# A minibinder on a Crp/Fnr family regulator

The starting design was a helical minibinder of 78 residues. It laid its fifth helix along a largely helical surface of the target, a Crp/Fnr family transcriptional regulator from Fournierella, and its other helices added flanking contacts.

The target: MYESSERENSPWITLDLEGWAPLTEGRAPVQYRKKAILFHQEDAADAVFIVKSGRLRITSYQEDGAEKQLYIAEKGALVGESSCLNGAVHQSSAVAIVDSLVWKIPVLELQEAMEHNWQLTQRVISLLCRKKDVFYRQILDLSFKQATHRNASQLVNLCRQYGKEHEKGVRISIHFTQQDISGIVNASRVTVGNVFNMFIDQGLLTREGKYFIVTDLEAMRNSAATEPAAPGNVKKQKSG

The starting binder: DDDDDDDSFSFLKKIASREGFEKFLSKLGLTYDDVAAYAEKNGYGKFFDDDDDESPKKKALRAAFRALIALELALRRL

Every structure and binding effect here was computed rather than measured. Each design was compared with the parent, the best design up to that point. Mutations always refer to the binder, and the residues they touch belong to the target.

## Along helix 5 and its flanks

The first design was N42E+K57L. N42 had made a backbone hydrogen bond to target Q91, and K57 had rested against W118. The design ranked lower. E42 only grazed Q91, while L57 kept W118 and added T121. The lost hydrogen bond may have mattered, though either mutation could have been responsible.

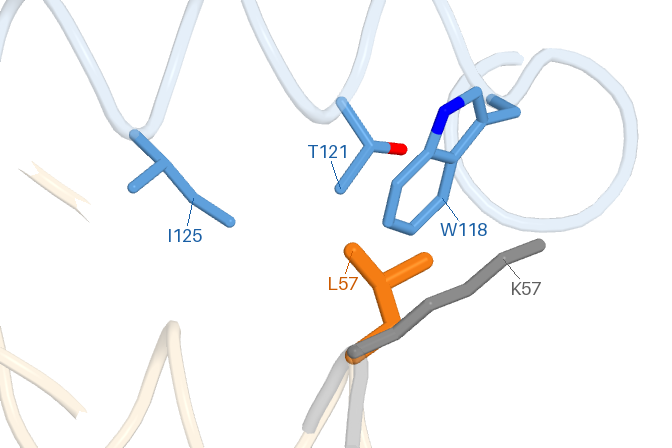
K57L is shown beside target W118, T121 and I125, with the old side chain gray, the new one orange and the target blue. In every panel, a dashed line is a polar contact in that particular model; the description keeps to bonds found in a majority of the models.

In S8D+E72K, both original residues had made only glancing contact, S8 with target C129 and E72 with Q91. Predicted binding was stronger, and this became the parent. D8 settled against C129, and K72 against Q91 and F135. Lysine's long chain may have suited the aromatic ring, but the two contributions were not separated.

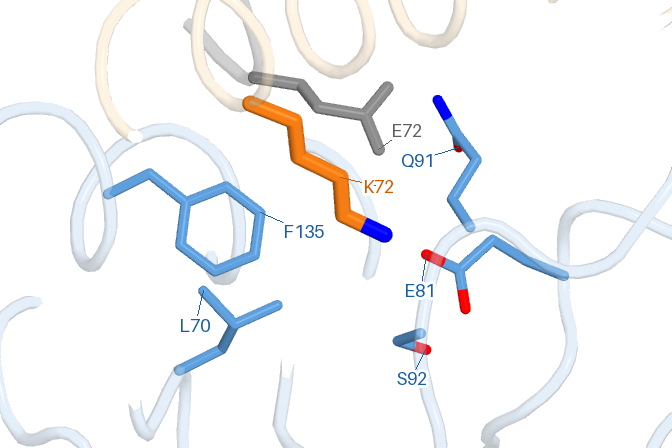
E72K is shown with target E81, Q91 and F135.

F65S+R77Q changed a ring that had nestled among target E81, C84, L85 and L128, and an arginine with no lasting contact. It ranked far lower. Neither new residue held on to the target, and binder Y44 and F47 lost target L85. Removing the ring probably left this largely nonpolar patch unfilled.

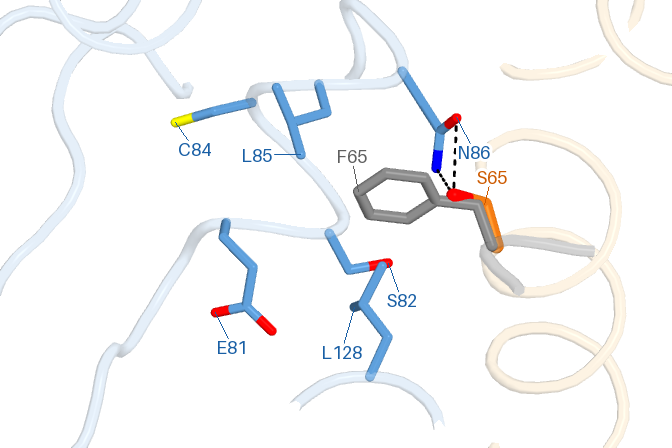
F65S is shown with target E81, C84, L85 and L128.

Next came A67W+K72L. A67 had brushed target K132, and K72 had lain against Q91 and F135. The calculation strongly disfavored the pair. Yet W67 leaned on K132 and L72 kept both partners, so the contacts did not explain the drop.

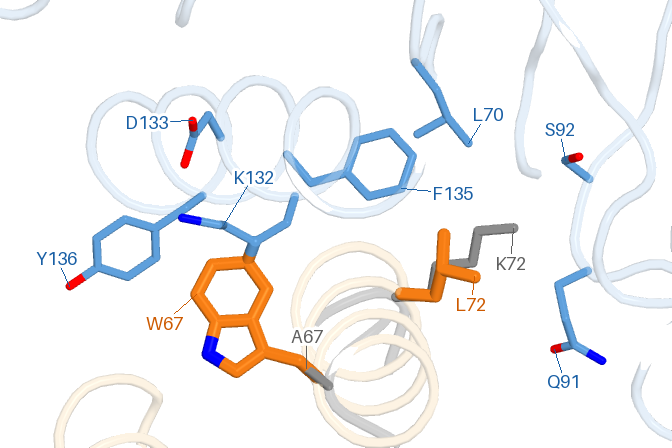
K72L and A67W are shown with target Q91, K132 and F135.

## Around target L85 and L128

F47Y+A64N altered the residues that had covered target L85 and L128, respectively. Predicted binding was much weaker, and the complex could not be modelled reliably. Both mutations brought polar groups toward leucines, which plausibly meant shedding water without gaining hydrogen bonds.

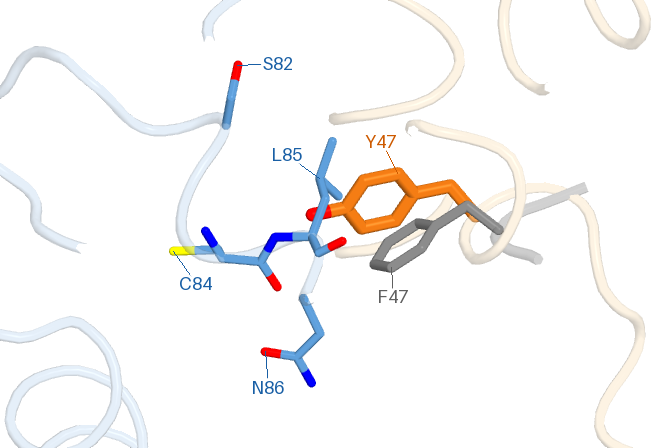
F47Y is laid onto the parent's pose near target C84, L85 and N86.

F65Q+A74S replaced the ring in the target's L85 and L128 patch, along with an alanine touching I139. It underperformed in silico. S74 kept I139, while Q65 hydrogen-bonded to target S82 but gave up the ring's contacts. The new bond apparently could not make up for the lost packing.

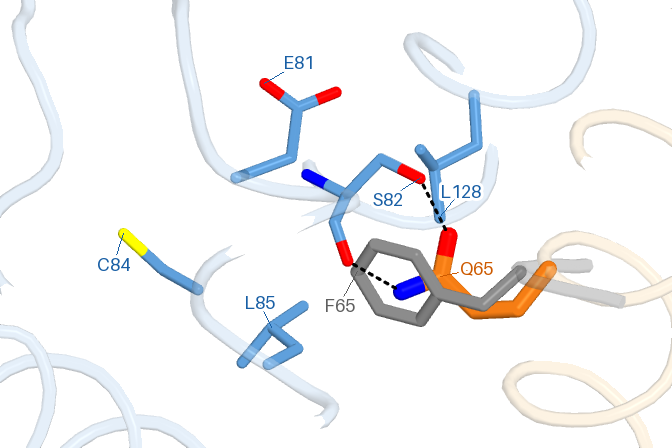
F65Q is shown with target S82, L85 and L128.

## From target W118 to Q146

In G43Q+L71E, the loop glycine had skimmed target N86, G87 and A88, and the leucine had met K132, F135, Y136 and I139. This design ranked far below the parent, with no dependable placement on the target. A carboxylate among mostly hydrophobic neighbors was a likely cost, despite target K132, and losing a flexible glycine may have added to it.

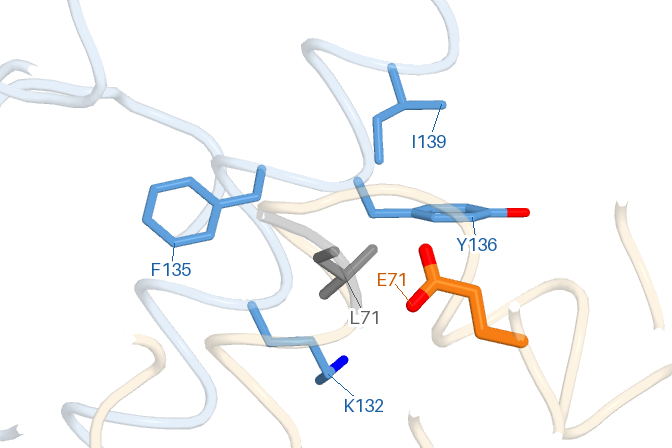
L71E is laid onto the parent's pose among target K132, F135, Y136 and I139.

G43V+K57N changed the same glycine and K57, which in this parent touched target W118 and T121 and hydrogen-bonded to the backbone of M114 and E115. The pair was predicted to impair binding. V43 gained target A88, but N57 made only faint contacts. Asparagine was probably too short to reach lysine's partners.

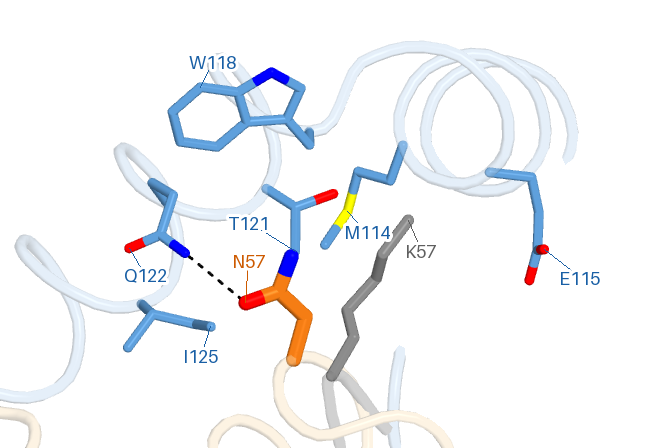
K57N is shown with target M114, E115, W118 and T121.

K46S+L71A changed a lysine that had grazed target N86 and the leucine lying against K132, F135, Y136 and I139. It ranked higher and became the parent, carrying S8D+E72K with it. S46 had no lasting contact, and A71 kept only K132 and F135. Elsewhere, binder F24 gained target K132 and binder L61 gained target I125, while binder L68 lost target L128. A small nonpolar residue at 71 may have let the helices settle differently, although K46S could also have contributed.

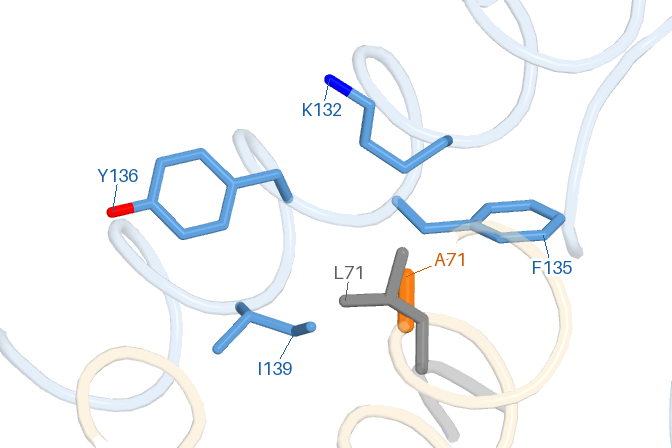
L71A is shown with target K132, F135, Y136 and I139.

Then came L61M+R76L. L61 had touched target M114 and I125, and R76 had made a backbone hydrogen bond to Q62. Predicted binding was essentially unchanged, so the parent stayed. M61 met target V124 and I125, while L76 kept the bond and added target K68. Methionine presumably preserved the hydrophobic fit, and a backbone bond did not require arginine.

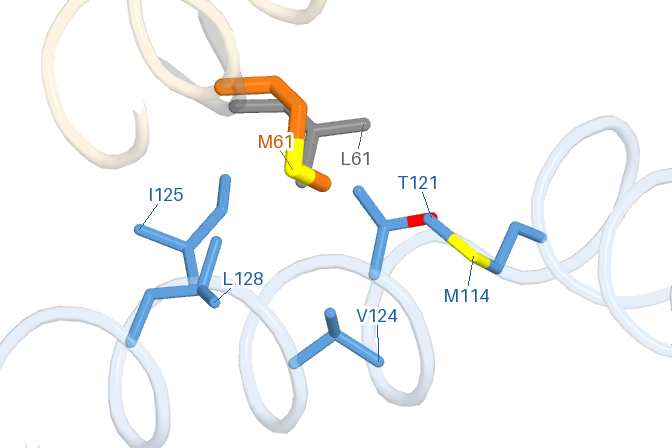
L61M is shown with target M114, V124 and I125.

A74G+L78P altered the binder's C-terminal end, where A74 had touched target I139, and L78 both I139 and L142. The calculation disfavored it. G74 scarcely reached I139, and P78 made no persistent contact. Lost nonpolar packing was the likely cause, and glycine may also have loosened the helix.

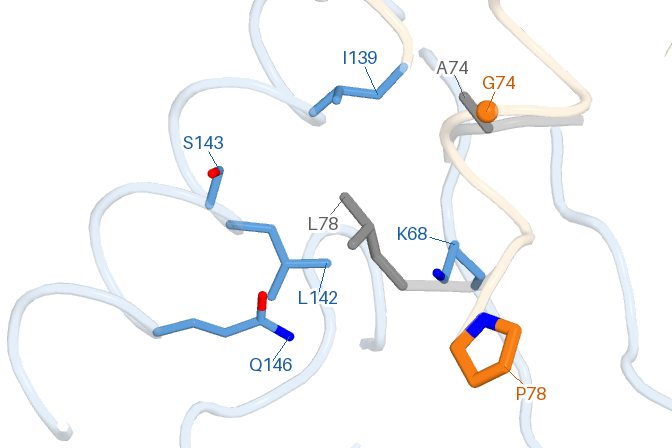
L78P and A74G are shown with target I139, L142 and Q146.

## The middle of helix 5

In A64D+L68Q, A64 had faced target L128, and L68 had sat among E81, K131, K132 and F135. The design underperformed badly in silico and gave no reliable binding pose. Polar groups were probably hard to accommodate at the center of the contact face.

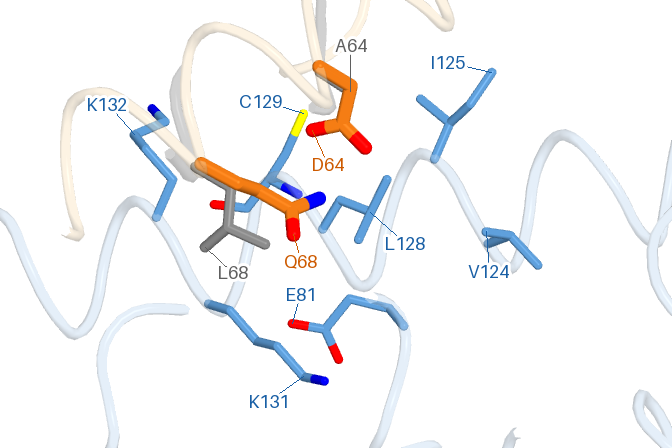
L68Q and A64D are laid onto the parent's pose near target L128, K131 and K132.

N42Y+F65Y changed an asparagine that now only brushed target G87, A88 and Q91, and the ring contacting E81, C84, L85 and L128. It ranked about level with the parent and was not kept. Y42 remained peripheral. Y65 retained the ring's partners and hydrogen-bonded to the backbone of target E81, suggesting that the patch accepted either aromatic residue.

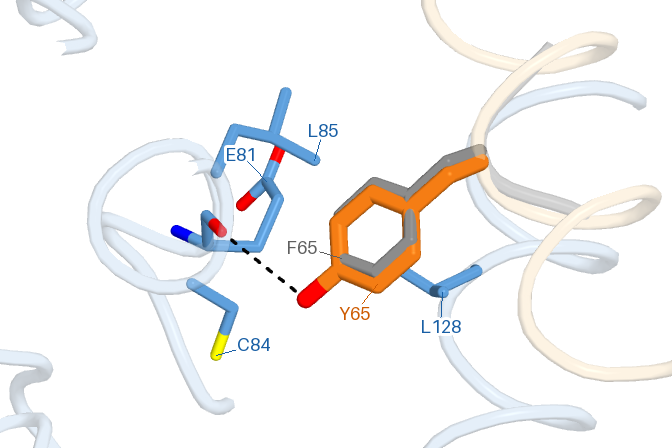
F65Y is shown with target E81, C84, L85 and L128.

F65E+L75V replaced that same ring and a leucine touching target K68, F135, Q138 and I139. Predicted binding was far weaker. E65 hydrogen-bonded to target S82 and kept L128 but lost the ring's other partners, while V75 lost Q138. As with glutamine, a polar bond seemed a poor exchange for aromatic packing.

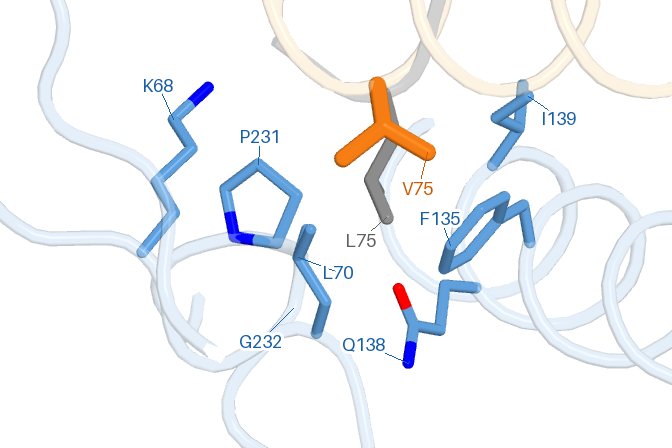
L75V is shown with target K68, F135, Q138 and I139.

## Helix 2 and the length of helix 5

In K27R+L61E, K27 had just reached target Y136, and L61 had rested on M114 and I125. The calculation strongly disfavored this design and could not place it with confidence. Since K27R was a conservative change at the edge, the likelier cause was the charge facing methionine and isoleucine.

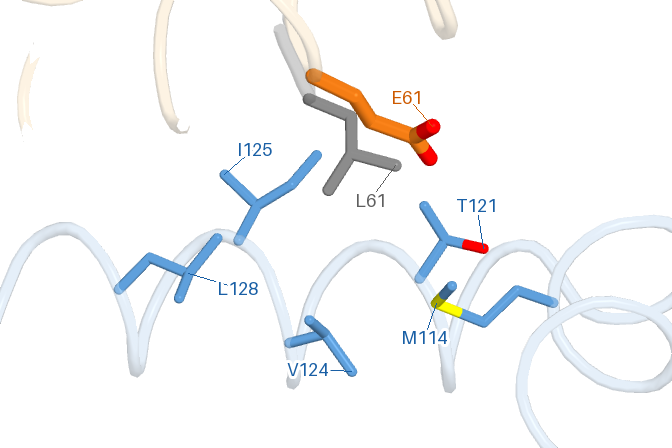
L61E is laid onto the parent's pose near target M114, V124 and I125.

F65Y+L78M revisited the ring beside target L85 and L128 and the terminal leucine on I139 and L142. The calculation showed no clear preference, and the parent remained. Y65 again bonded to the backbone of target E81, and M78 kept both partners while adding S143. Both mutations apparently preserved the packing, with no evident benefit from the extra contacts.

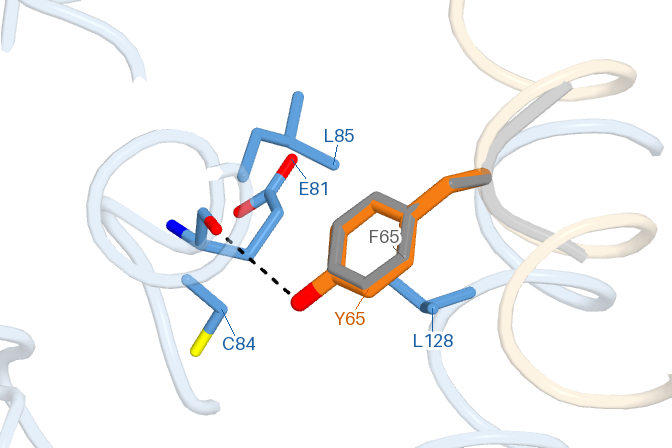
F65Y is shown among target E81, C84, L85 and L128.

L28V+L75S shortened two leucines: L28 had touched target Y136, and L75 had met target K68, F135, Q138 and I139. It ranked much lower, and no trustworthy complex emerged. Serine probably left too much hydrophobic surface uncovered, though valine's shorter reach may also have counted.

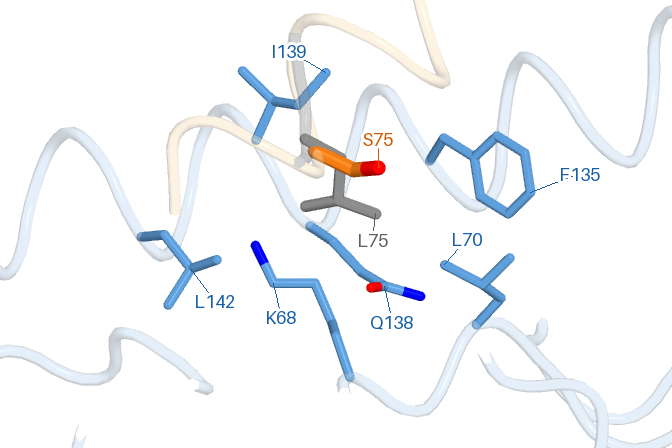
L75S is laid onto the parent's pose near target K68, F135, Q138 and I139.

A67L+L68E changed the alanine grazing target K132 and the leucine set among E81, K131, K132 and F135. It was predicted to impair binding severely, and the binder's position was uncertain. The target's lysines might have seemed inviting to glutamate, but leucine had probably used their hydrocarbon stems, and target E81 could have repelled the new charge.

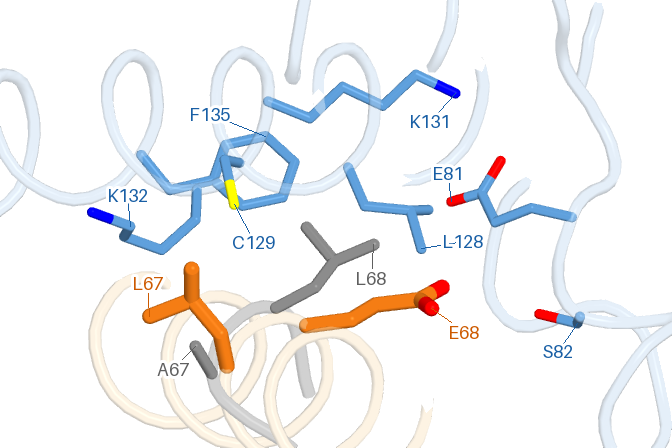
L68E and A67L are laid onto the parent's pose near target E81, K131, K132 and F135.

## The whole interface

The best design was S8D+K46S+L71A+E72K. It ranked far higher than the start, and its interface was predicted with confidence.

Its sequence: DDDDDDDDFSFLKKIASREGFEKFLSKLGLTYDDVAAYAEKNGYGSFFDDDDDESPKKKALRAAFRALIAAKLALRRL

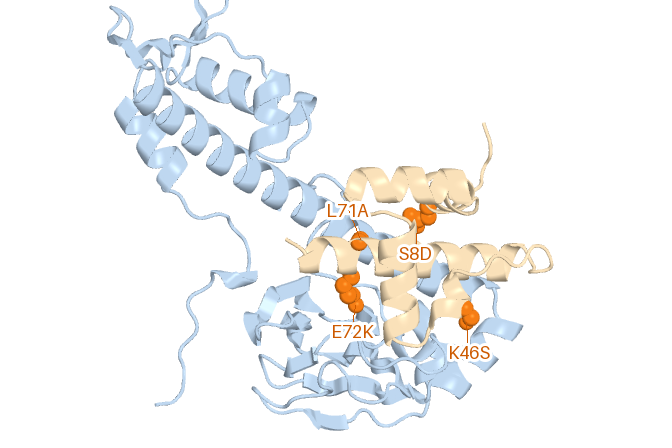
The final complex is shown with the target pale blue, the binder pale orange and the side chains that differ from the start as orange spheres.

Because mutations came in pairs, the preferences at single positions remained inferences. The predictions favored a nonpolar face on binder helix 5: leucine or methionine at 61, alanine at 64, phenylalanine or tyrosine at 65, and leucines at 68 and 75. Alanine at 74 and leucine or methionine at 78 extended that face over target I139. Larger was not always favored, since the best design had alanine at 71.

Around that face, the favored binder kept K57 beside target W118, K72 against target F135, F47 on target L85, L28 on target Y136 and glycine in the loop at 43. Its D8 hydrogen-bonded to target S126. The predictions argued against trimming the large nonpolar side chains at 65 and 75, against A74G+L78P at the helix end, and above all against acidic residues at binder positions 61, 64, 65, 68 and 71.